The target is argininosuccinate lyase from Alphaproteobacteria, possibly a single domain of the enzyme.

Target sequence: MMTLLAVPSAWAEGKQNFTLKNRTGYTISEVYVSPSKASSWEEDILGRDQMSDGESYEIQFSRKEKPCMWDLKVVYDDGTPAEWEGFNLCDVSTIKIFYDRKKDTTWAEYE

Starting nanobody, numbered sequentially along the chain: QVQLVESGGGLVQPGRSLRLSCAASGYDISGSLMAWYRQAPGKQRELVASITSRLITLYADSVKGRFTISRDNGKNTVYLQMNSLKPEDTAVYYCNVPAINYWGQGTQVTVSS

Structure prediction before any mutation:
């Protein structure tokens, strides 16, 4: 077994950090981010606030978090939920949420 | 009785740093999301940062890269490290426990030359 004395620079920063952007035309009242393996959602990270259309928030993870695969849930201000499973947040730095009014569907783009 | 006491505010020059503390008593913060808000004169109170019990943090775009929220559950305390302060950061800063809708009394931060 080999003991490493130094962490490579690619591992020195949190890899799961991302910017969430609301591009839906609607207000998001709740945001949840949990590991894909978790059996339940954890905390609404907006607390008592809302995320208006056009707003962005920076979401950061502790270095103690090891999983790359995370799920995202939002709840719009009318109570409608939307969920996306299995974002590889070790590779993704931005998630934009959209709403297609013609199809009445919400979707996400990521990079 | 729940109590949140903010401290660490003051008058500083632009570009300097301050570290705010929020010491809680009568409530164990270890399982709760904690938040910092601020309110400038004539403006609505706005969310600055939040931190979950899992240590996932959220920041308003206006403070990204400059402010860091952290917690020390052993001291029942939440911190806000504020670097590269700007005059626009001038406000009363409030600690908040969203789950019980409880607010501290606030601490004034003034950034002026």
């Amino acid at each position: 077994m080999m003991t490493l004395l130094a962490v490579p620079s690619a591992w020195a920063e949190g890899k799961q950090n991302f910017t969430l952007k609301n591009r839906t035309g609607y207000t998001i009242s709740e945001v949840y981010v949990s590991p894909s393996k978790a059996s339940s959602w954890e905390e609404d990270i907006l607390g008592r606030d809302q995320m208006s259309d056009g707003e962005s928030y920076e979401i950061q993870f502790s270095r103690k978090e090891k999983p790359c695969m995370w799920d995202l849930k939002v709840v719009y201000d009318d109570g409608t939920p939307a969920e996306w499973e299995g974002f590889n947040l070790c590779d993704v730095s931005t998630i934009k949420i959209f709403y297609d009014r013609k199809k009445d569907t919400t979707w996400a783009e990521y990079e | 009785q729940v109590q949140l006491v903010e401290s660490g505010g003051g008058l500083v020059q632009p570009g300097r740093s301050l570290r705010l503390s929020c010491a809680a008593s009568g409530y164990d913060i270890s399982g709760s999301l904690m938040a910092w808000y601020r309110q400038a004169p004539g403006k609505q109170r706005e969310l600055v940062a939040s931190i979950t019990s899992r240590l996932i943090t959220l920041y308003a775009d206006s403070v990204k890269g400059r402010f860091t929220i952290s917690r020390d559950n052993g001291k029942n305390t939440v911190y806000l490290q504020m670097n590269s302060l700007k005059p626009e950061d001038t406000a009363v800063y409030y600690c908040n426990v969203p789950a019980i809708n409880y607010w501290g009394q606030g601490t004034q931060v003034t950034v002026s030359s």

All structures and binding changes described here are computational predictions rather than experimental observations.

## Candidate 1: position 56

The first mutation puts methionine in place of Ile56, a CDR2 residue of the binder that rests against the target's Phe61 and Trp70. Predicted binding is essentially unchanged, so the starting design remains the parent sequence, the best so far and the basis for the next candidate. Methionine keeps these contacts and also reaches the target's Val33 and Ile59, but filling more of the hydrophobic patch brings no evident benefit.

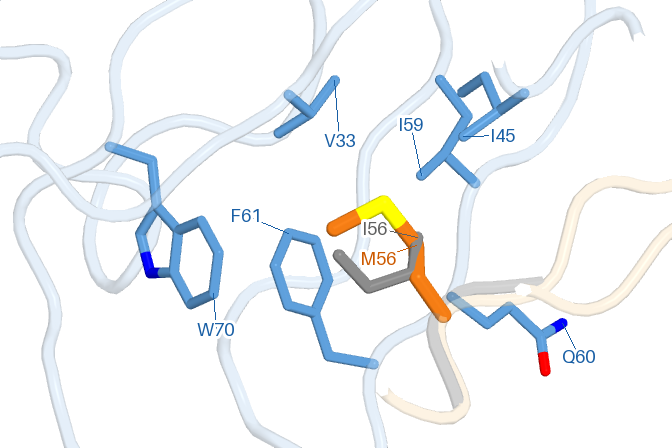
Methionine (orange) in place of Ile56 (gray), with target residues in blue, including Val33, Ile59, Phe61 and Trp70. Dashes in these pictures mark polar contacts in a single prediction; the description keeps to bonds found in a majority of the models.

## Candidate 2: position 50

Phenylalanine is introduced in place of Ser50, which hydrogen-bonds from CDR2 to the backbone of target Ile45. The result is a large predicted loss, and the mutation is dropped. No reliable bound structure emerges. A serine this close to the target's main chain probably leaves too little room for an aromatic ring.

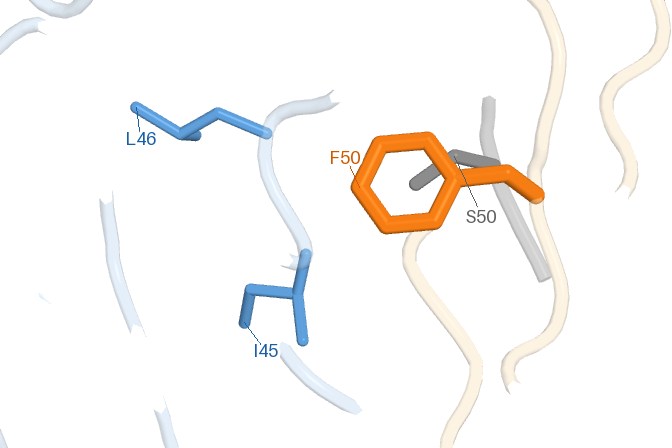
Phenylalanine in place of Ser50, with target Ile45 and Leu46.

## Candidate 3: position 33

This candidate has serine in place of Leu33, a CDR1 residue whose side chain lies against target Ile45 and whose backbone hydrogen-bonds to target Glu43. It is computed to be strongly unfavorable and is discarded. The binding geometry becomes uncertain. Since serine could form the same backbone bond, the missing nonpolar cover for Ile45 is the likelier cause.

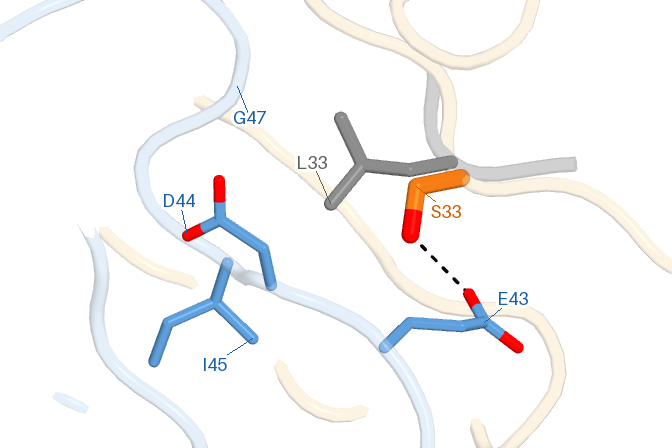
Serine in place of Leu33, with target Glu43, Asp44, Ile45 and Gly47.

## Candidate 4: position 101

In CDR3, glutamate is tried in place of Asn101, which packs against and hydrogen-bonds to target Arg48. Predicted binding is about the same, and the parent sequence stands. Glutamate forms a salt bridge with Arg48, while the backbone bond from binder Leu33 to target Glu43 disappears. Trading a hydrogen bond for a charge pair may gain little once the cost of shedding water is paid.

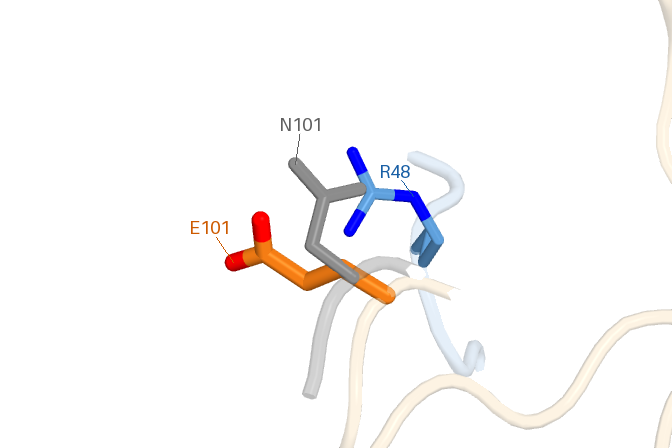
Glutamate in place of Asn101, with target Arg48.

## Candidate 5: position 56

Here valine stands in place of Ile56, the binder residue lying against target Phe61 and Trp70. There is no appreciable predicted gain or loss, so isoleucine stays. The shorter side chain retains only Phe61, and binder Leu33 exchanges its backbone bond to target Glu43 for a packing contact. Together with the methionine result, this suggests that position 56 tolerates hydrophobic residues of different sizes.

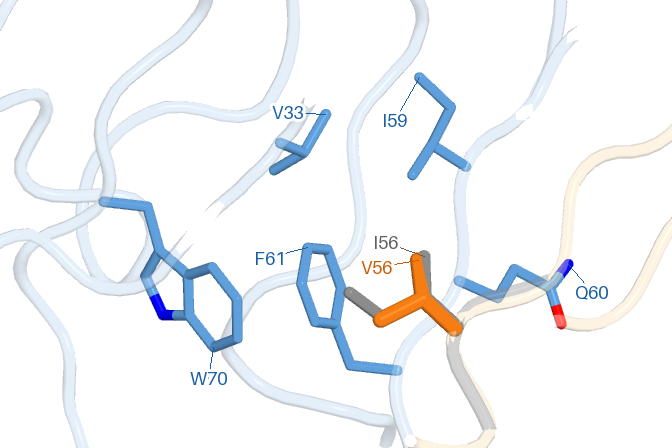
Valine in place of Ile56, with target residues including Phe61 and Trp70.

## Candidate 6: positions 54, 56, 57 and 58

CDR2 receives lysine in place of Arg54, asparagine in place of Ile56, leucine in place of Thr57 and histidine in place of Leu58. On the target, Arg54 forms salt bridges with Glu42 and Glu65 and packs against Pro35 and Trp70, while Ile56 touches Phe61 and Trp70. Thr57 pairs backbone to backbone with target Gln60, and Leu58 meets target Ile45 and Tyr57.

Predicted binding is greatly reduced, and the set is rejected. The complex cannot be modelled with confidence. Polar residues at 56 and 58 may suit their hydrophobic surroundings poorly, and lysine may not bridge the glutamates as arginine does, but these effects cannot be separated.

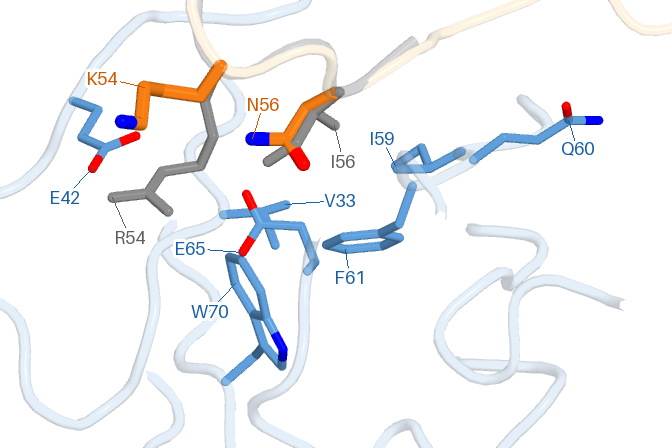
Lysine in place of Arg54 and asparagine in place of Ile56, laid onto the earlier design's pose, with target residues including Glu42, Phe61, Glu65 and Trp70.

## Candidate 7: position 58

The next mutation is phenylalanine in place of Leu58, which packs against target Ile45 and Tyr57. A large predicted loss follows, and leucine is retained. No dependable placement on the target is found. Hydrophobicity alone is apparently insufficient here, perhaps because a broad, rigid ring does not fit where a branched chain does.

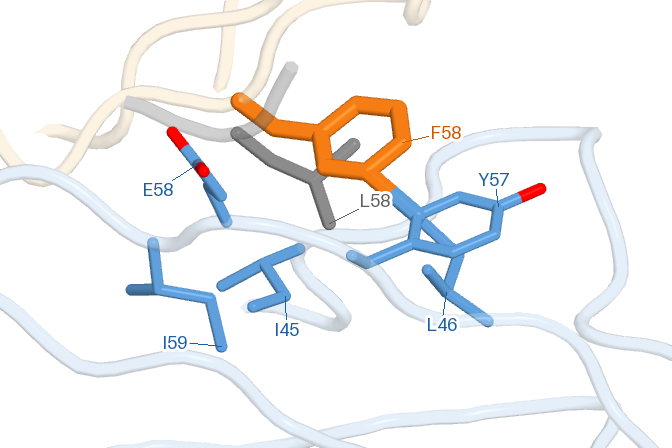
Phenylalanine in place of Leu58, with target residues including Ile45, Tyr57 and Ile59.

## Candidate 8: position 52

Serine is introduced in place of Thr52, a CDR2 residue that packs against target Glu43 and Ile45. Predicted binding is improved, and this candidate becomes the parent sequence. Serine only grazes those residues, while binder Leu58 gains contact with target Leu46. Removing a methyl group may let the surfaces settle together more comfortably, although the contacts do not establish this.

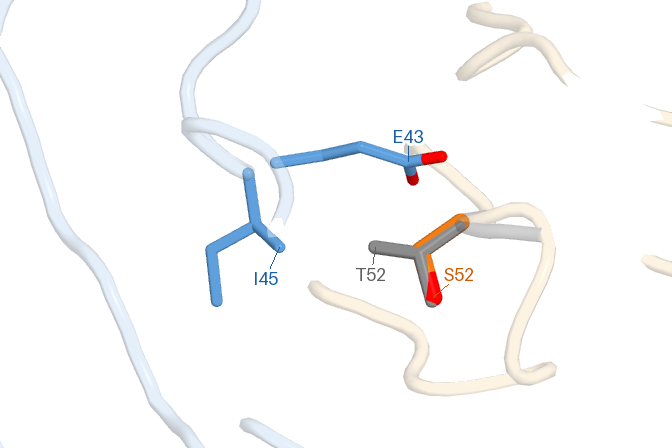
Serine in place of Thr52, with target Glu43 and Ile45.

## Candidate 9: positions 50, 55, 58 and 59

This candidate combines alanine in place of Ser50, valine in place of Leu55, alanine in place of Leu58 and phenylalanine in place of Tyr59. In the parent sequence, Ser50 bonds to the backbone of target Ile45, Leu55 touches target Ser62, and Leu58 lies against target Ile45, Leu46, Tyr57 and Ile59. Binder Tyr59 pairs with the backbone of target Glu58 and packs against target Gln60.

The combination is computed to be highly unfavorable and is set aside. Phe59 preserves the tyrosine's contacts, but the smaller residues at 50, 55 and 58 hardly reach the target. The hollow left at 58 is a plausible contributor, though no mutation is isolated.

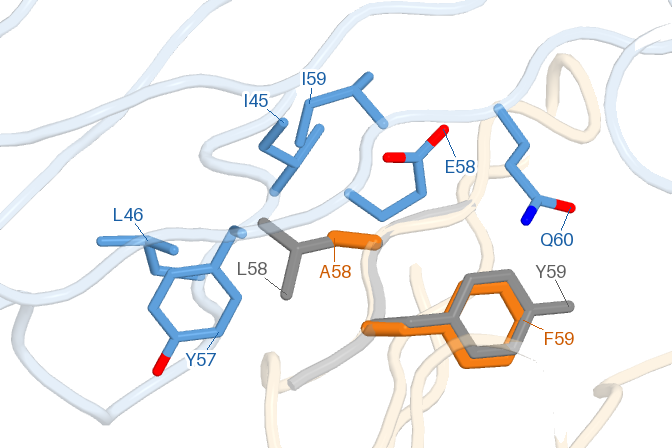
Alanine in place of Leu58 and phenylalanine in place of Tyr59, with target residues including Ile45, Tyr57, Glu58 and Gln60.

## Candidate 10: position 33

Histidine is tried in place of Leu33, which covers target Ile45. Predicted binding is sharply reduced, and the parent sequence is kept. As with serine, no convincing complex results. That both a small and a larger polar residue fare poorly suggests a need for nonpolar packing here.

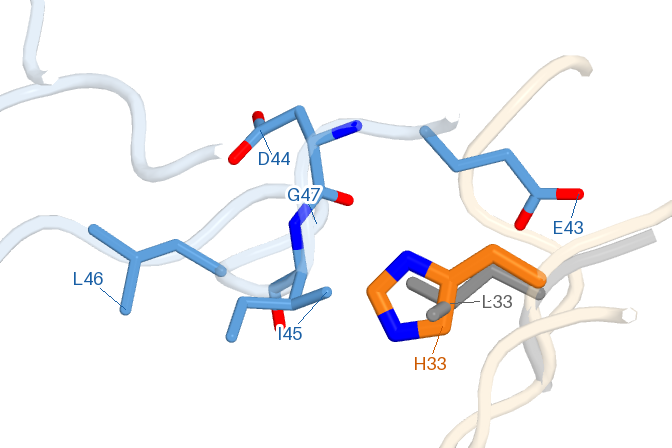
Histidine in place of Leu33, with the target loop from Glu43 to Gly47.

## Candidate 11: position 31

In CDR1, aspartate is introduced in place of Gly31, which makes only glancing contact with target Glu43. The mutation is computed to be roughly neutral and is not adopted. Aspartate is equally peripheral, probably too far from Glu43 for the like charges to matter.

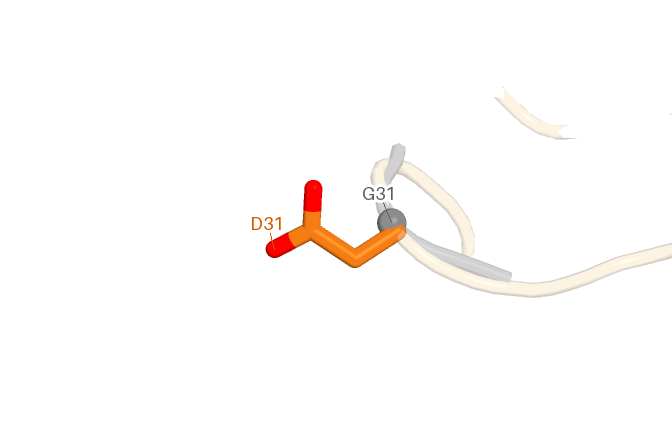
Aspartate in place of Gly31, with no target residue near enough to be drawn.

## Candidate 12: position 31

The same site next receives alanine in place of Gly31, at the fringe of target Glu43. Predicted binding is effectively unchanged, and glycine stays. Alanine also scarcely meets the target, consistent with a position on the rim of the interface.

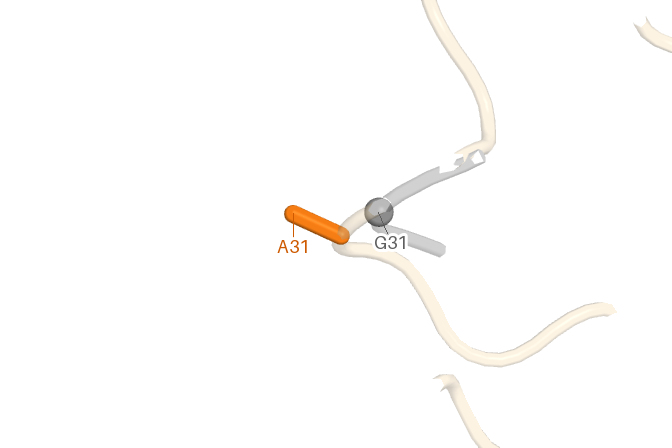
Alanine in place of Gly31, again with no target residue within drawing range.

## Candidate 13: positions 33, 57, 58 and 101

The mutations are histidine in place of Leu33, glutamine in place of Thr57, valine in place of Leu58 and tryptophan in place of Asn101. Both leucines pack against target Ile45, with Leu58 also reaching target Leu46, Tyr57 and Ile59. Thr57 pairs with the backbone of target Gln60, and Asn101 bonds to target Arg48.

The predicted loss is large, and none is carried forward. The bound arrangement is unresolved. Histidine at 33 is strongly unfavorable by itself and could account for the result, so little can be inferred about the others.

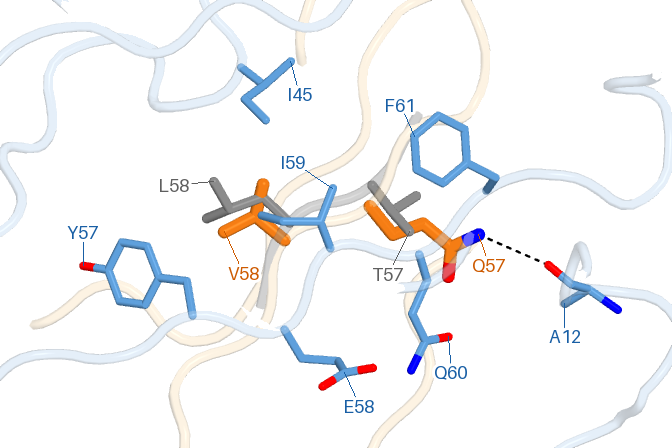
Valine in place of Leu58 and glutamine in place of Thr57, with target residues including Ile45, Tyr57, Ile59 and Gln60.

## Candidate 14: position 55

Proline is introduced in place of Leu55, the CDR2 residue lying against target Ser62. This yields a predicted gain and a new parent sequence, carrying Ser52 and Pro55. Proline only brushes Ser62. Binder Ile56 gains target Val33 and loses Trp70, and binder Leu58 loses target Leu46. These shifts do not explain the gain, though proline may favor a suitable turn in the loop or simply remove an exposed hydrophobic side chain.

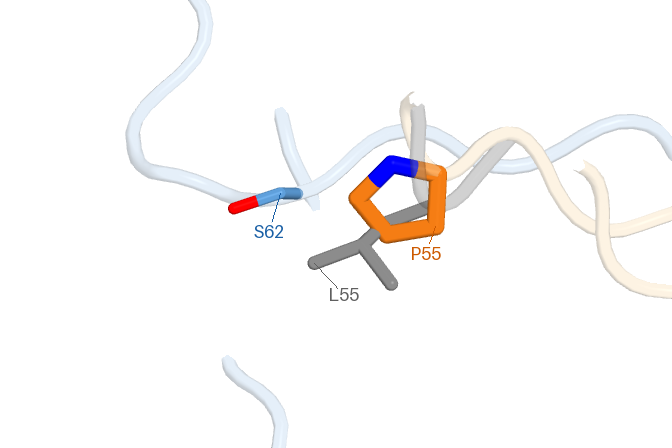
Proline in place of Leu55, with target Ser62.

## Candidate 15: positions 32, 54, 55 and 98

This candidate has arginine in place of Ser32, phenylalanine in place of Arg54, isoleucine in place of Pro55 and arginine in place of Pro98. Ser32 and Pro55 lightly touch target Glu43 and Ser62, respectively. Arg54 bridges target Glu42 and Glu65 and packs against target Pro35 and Trp70. In CDR3, Pro98 rests on target Gly47 and Arg48, with a backbone bond to the latter.

The set is computed to be strongly unfavorable and is not kept. No trustworthy complex is obtained. Phenylalanine cannot form the salt bridges, and arginine at 98 would bring positive charge near Arg48. Either could contribute.

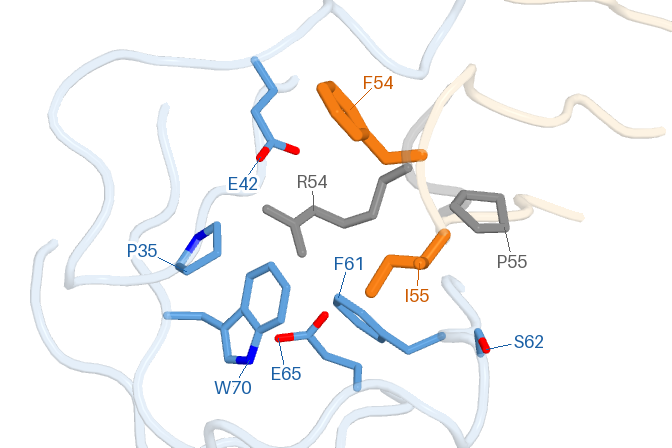
Phenylalanine in place of Arg54 and isoleucine in place of Pro55, with target residues including Glu42, Ser62, Glu65 and Trp70.

## Candidate 16: positions 55, 56, 58 and 101

The binder receives glutamate in place of Pro55, methionine in place of Ile56, isoleucine in place of Leu58 and aspartate in place of Asn101. On the target, Pro55 grazes Ser62, Ile56 touches Val33 and Phe61, Leu58 meets Ile45, Tyr57 and Ile59, and Asn101 bonds to Arg48. Predicted binding is improved, and all four mutations are carried forward.

Glu55 and Asp101 form salt bridges with target Lys64 and Arg48, respectively. Met56 additionally reaches target Ile45 and Ile59, while Ile58 keeps the leucine's partners. In the binder's framework, Tyr37 and Trp103 now pack against target Arg48, and Tyr37 hydrogen-bonds to target Asp49. Binder Leu47 loses contact with target Tyr57, and the side chains of binder Ser50 and Thr57 lose their bonds to the target's backbone. Charge pairing and broader packing may act together, but no single mutation can be credited, especially as methionine at 56 and an acid at 101 were each neutral earlier.

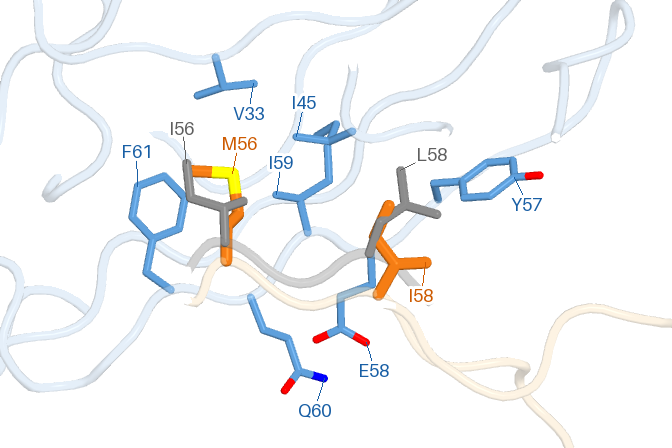
Methionine in place of Ile56 and isoleucine in place of Leu58, with target residues including Val33, Ile45, Tyr57, Ile59 and Phe61.

## The resulting design and the target's preferences

Candidate 16 is the best design overall, with a confidently modelled interface and a large predicted gain over the start. It carries Ser52, Glu55, Met56, Ile58 and Asp101.

Final sequence: QVQLVESGGGLVQPGRSLRLSCAASGYDISGSLMAWYRQAPGKQRELVASISSREMTIYADSVKGRFTISRDNGKNTVYLQMNSLKPEDTAVYYCNVPAIDYWGQGTQVTVSS

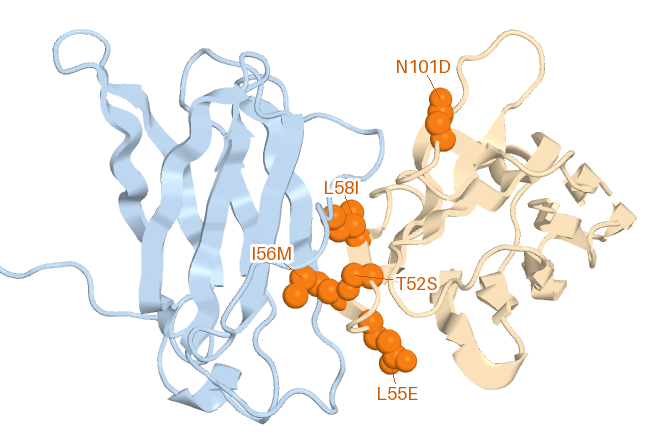
The whole final complex, with the target in pale blue, the binder in pale orange and side chains that differ from the start as orange spheres.

The predictions favor close, nonpolar packing around the target's Ile45, Tyr57, Ile59 and Phe61. In the binder, this means leucine at 33, leucine or isoleucine at 58, and a hydrophobic residue of more flexible size at 56. Nearby, serine suits 50 and is preferred to threonine at 52. Ser53 hydrogen-bonds to target Glu43, and Thr57 pairs with the backbone of target Gln60.

Around this core, the favored design matches charges. Binder Arg54 faces target Glu42 and Glu65, binder Lys64 faces target Glu58, and the acids at 55 and 101 meet target Lys64 and Arg48, although the separate value of these pairs is not established. Position 55 also accepts proline, and position 31 appears permissive. The predictions argue most clearly against polar residues at 33 and phenylalanine at 50 or 58. With less certainty, since the evidence comes from combined mutations, they also discourage replacing Arg54 or shrinking the side chain at 58.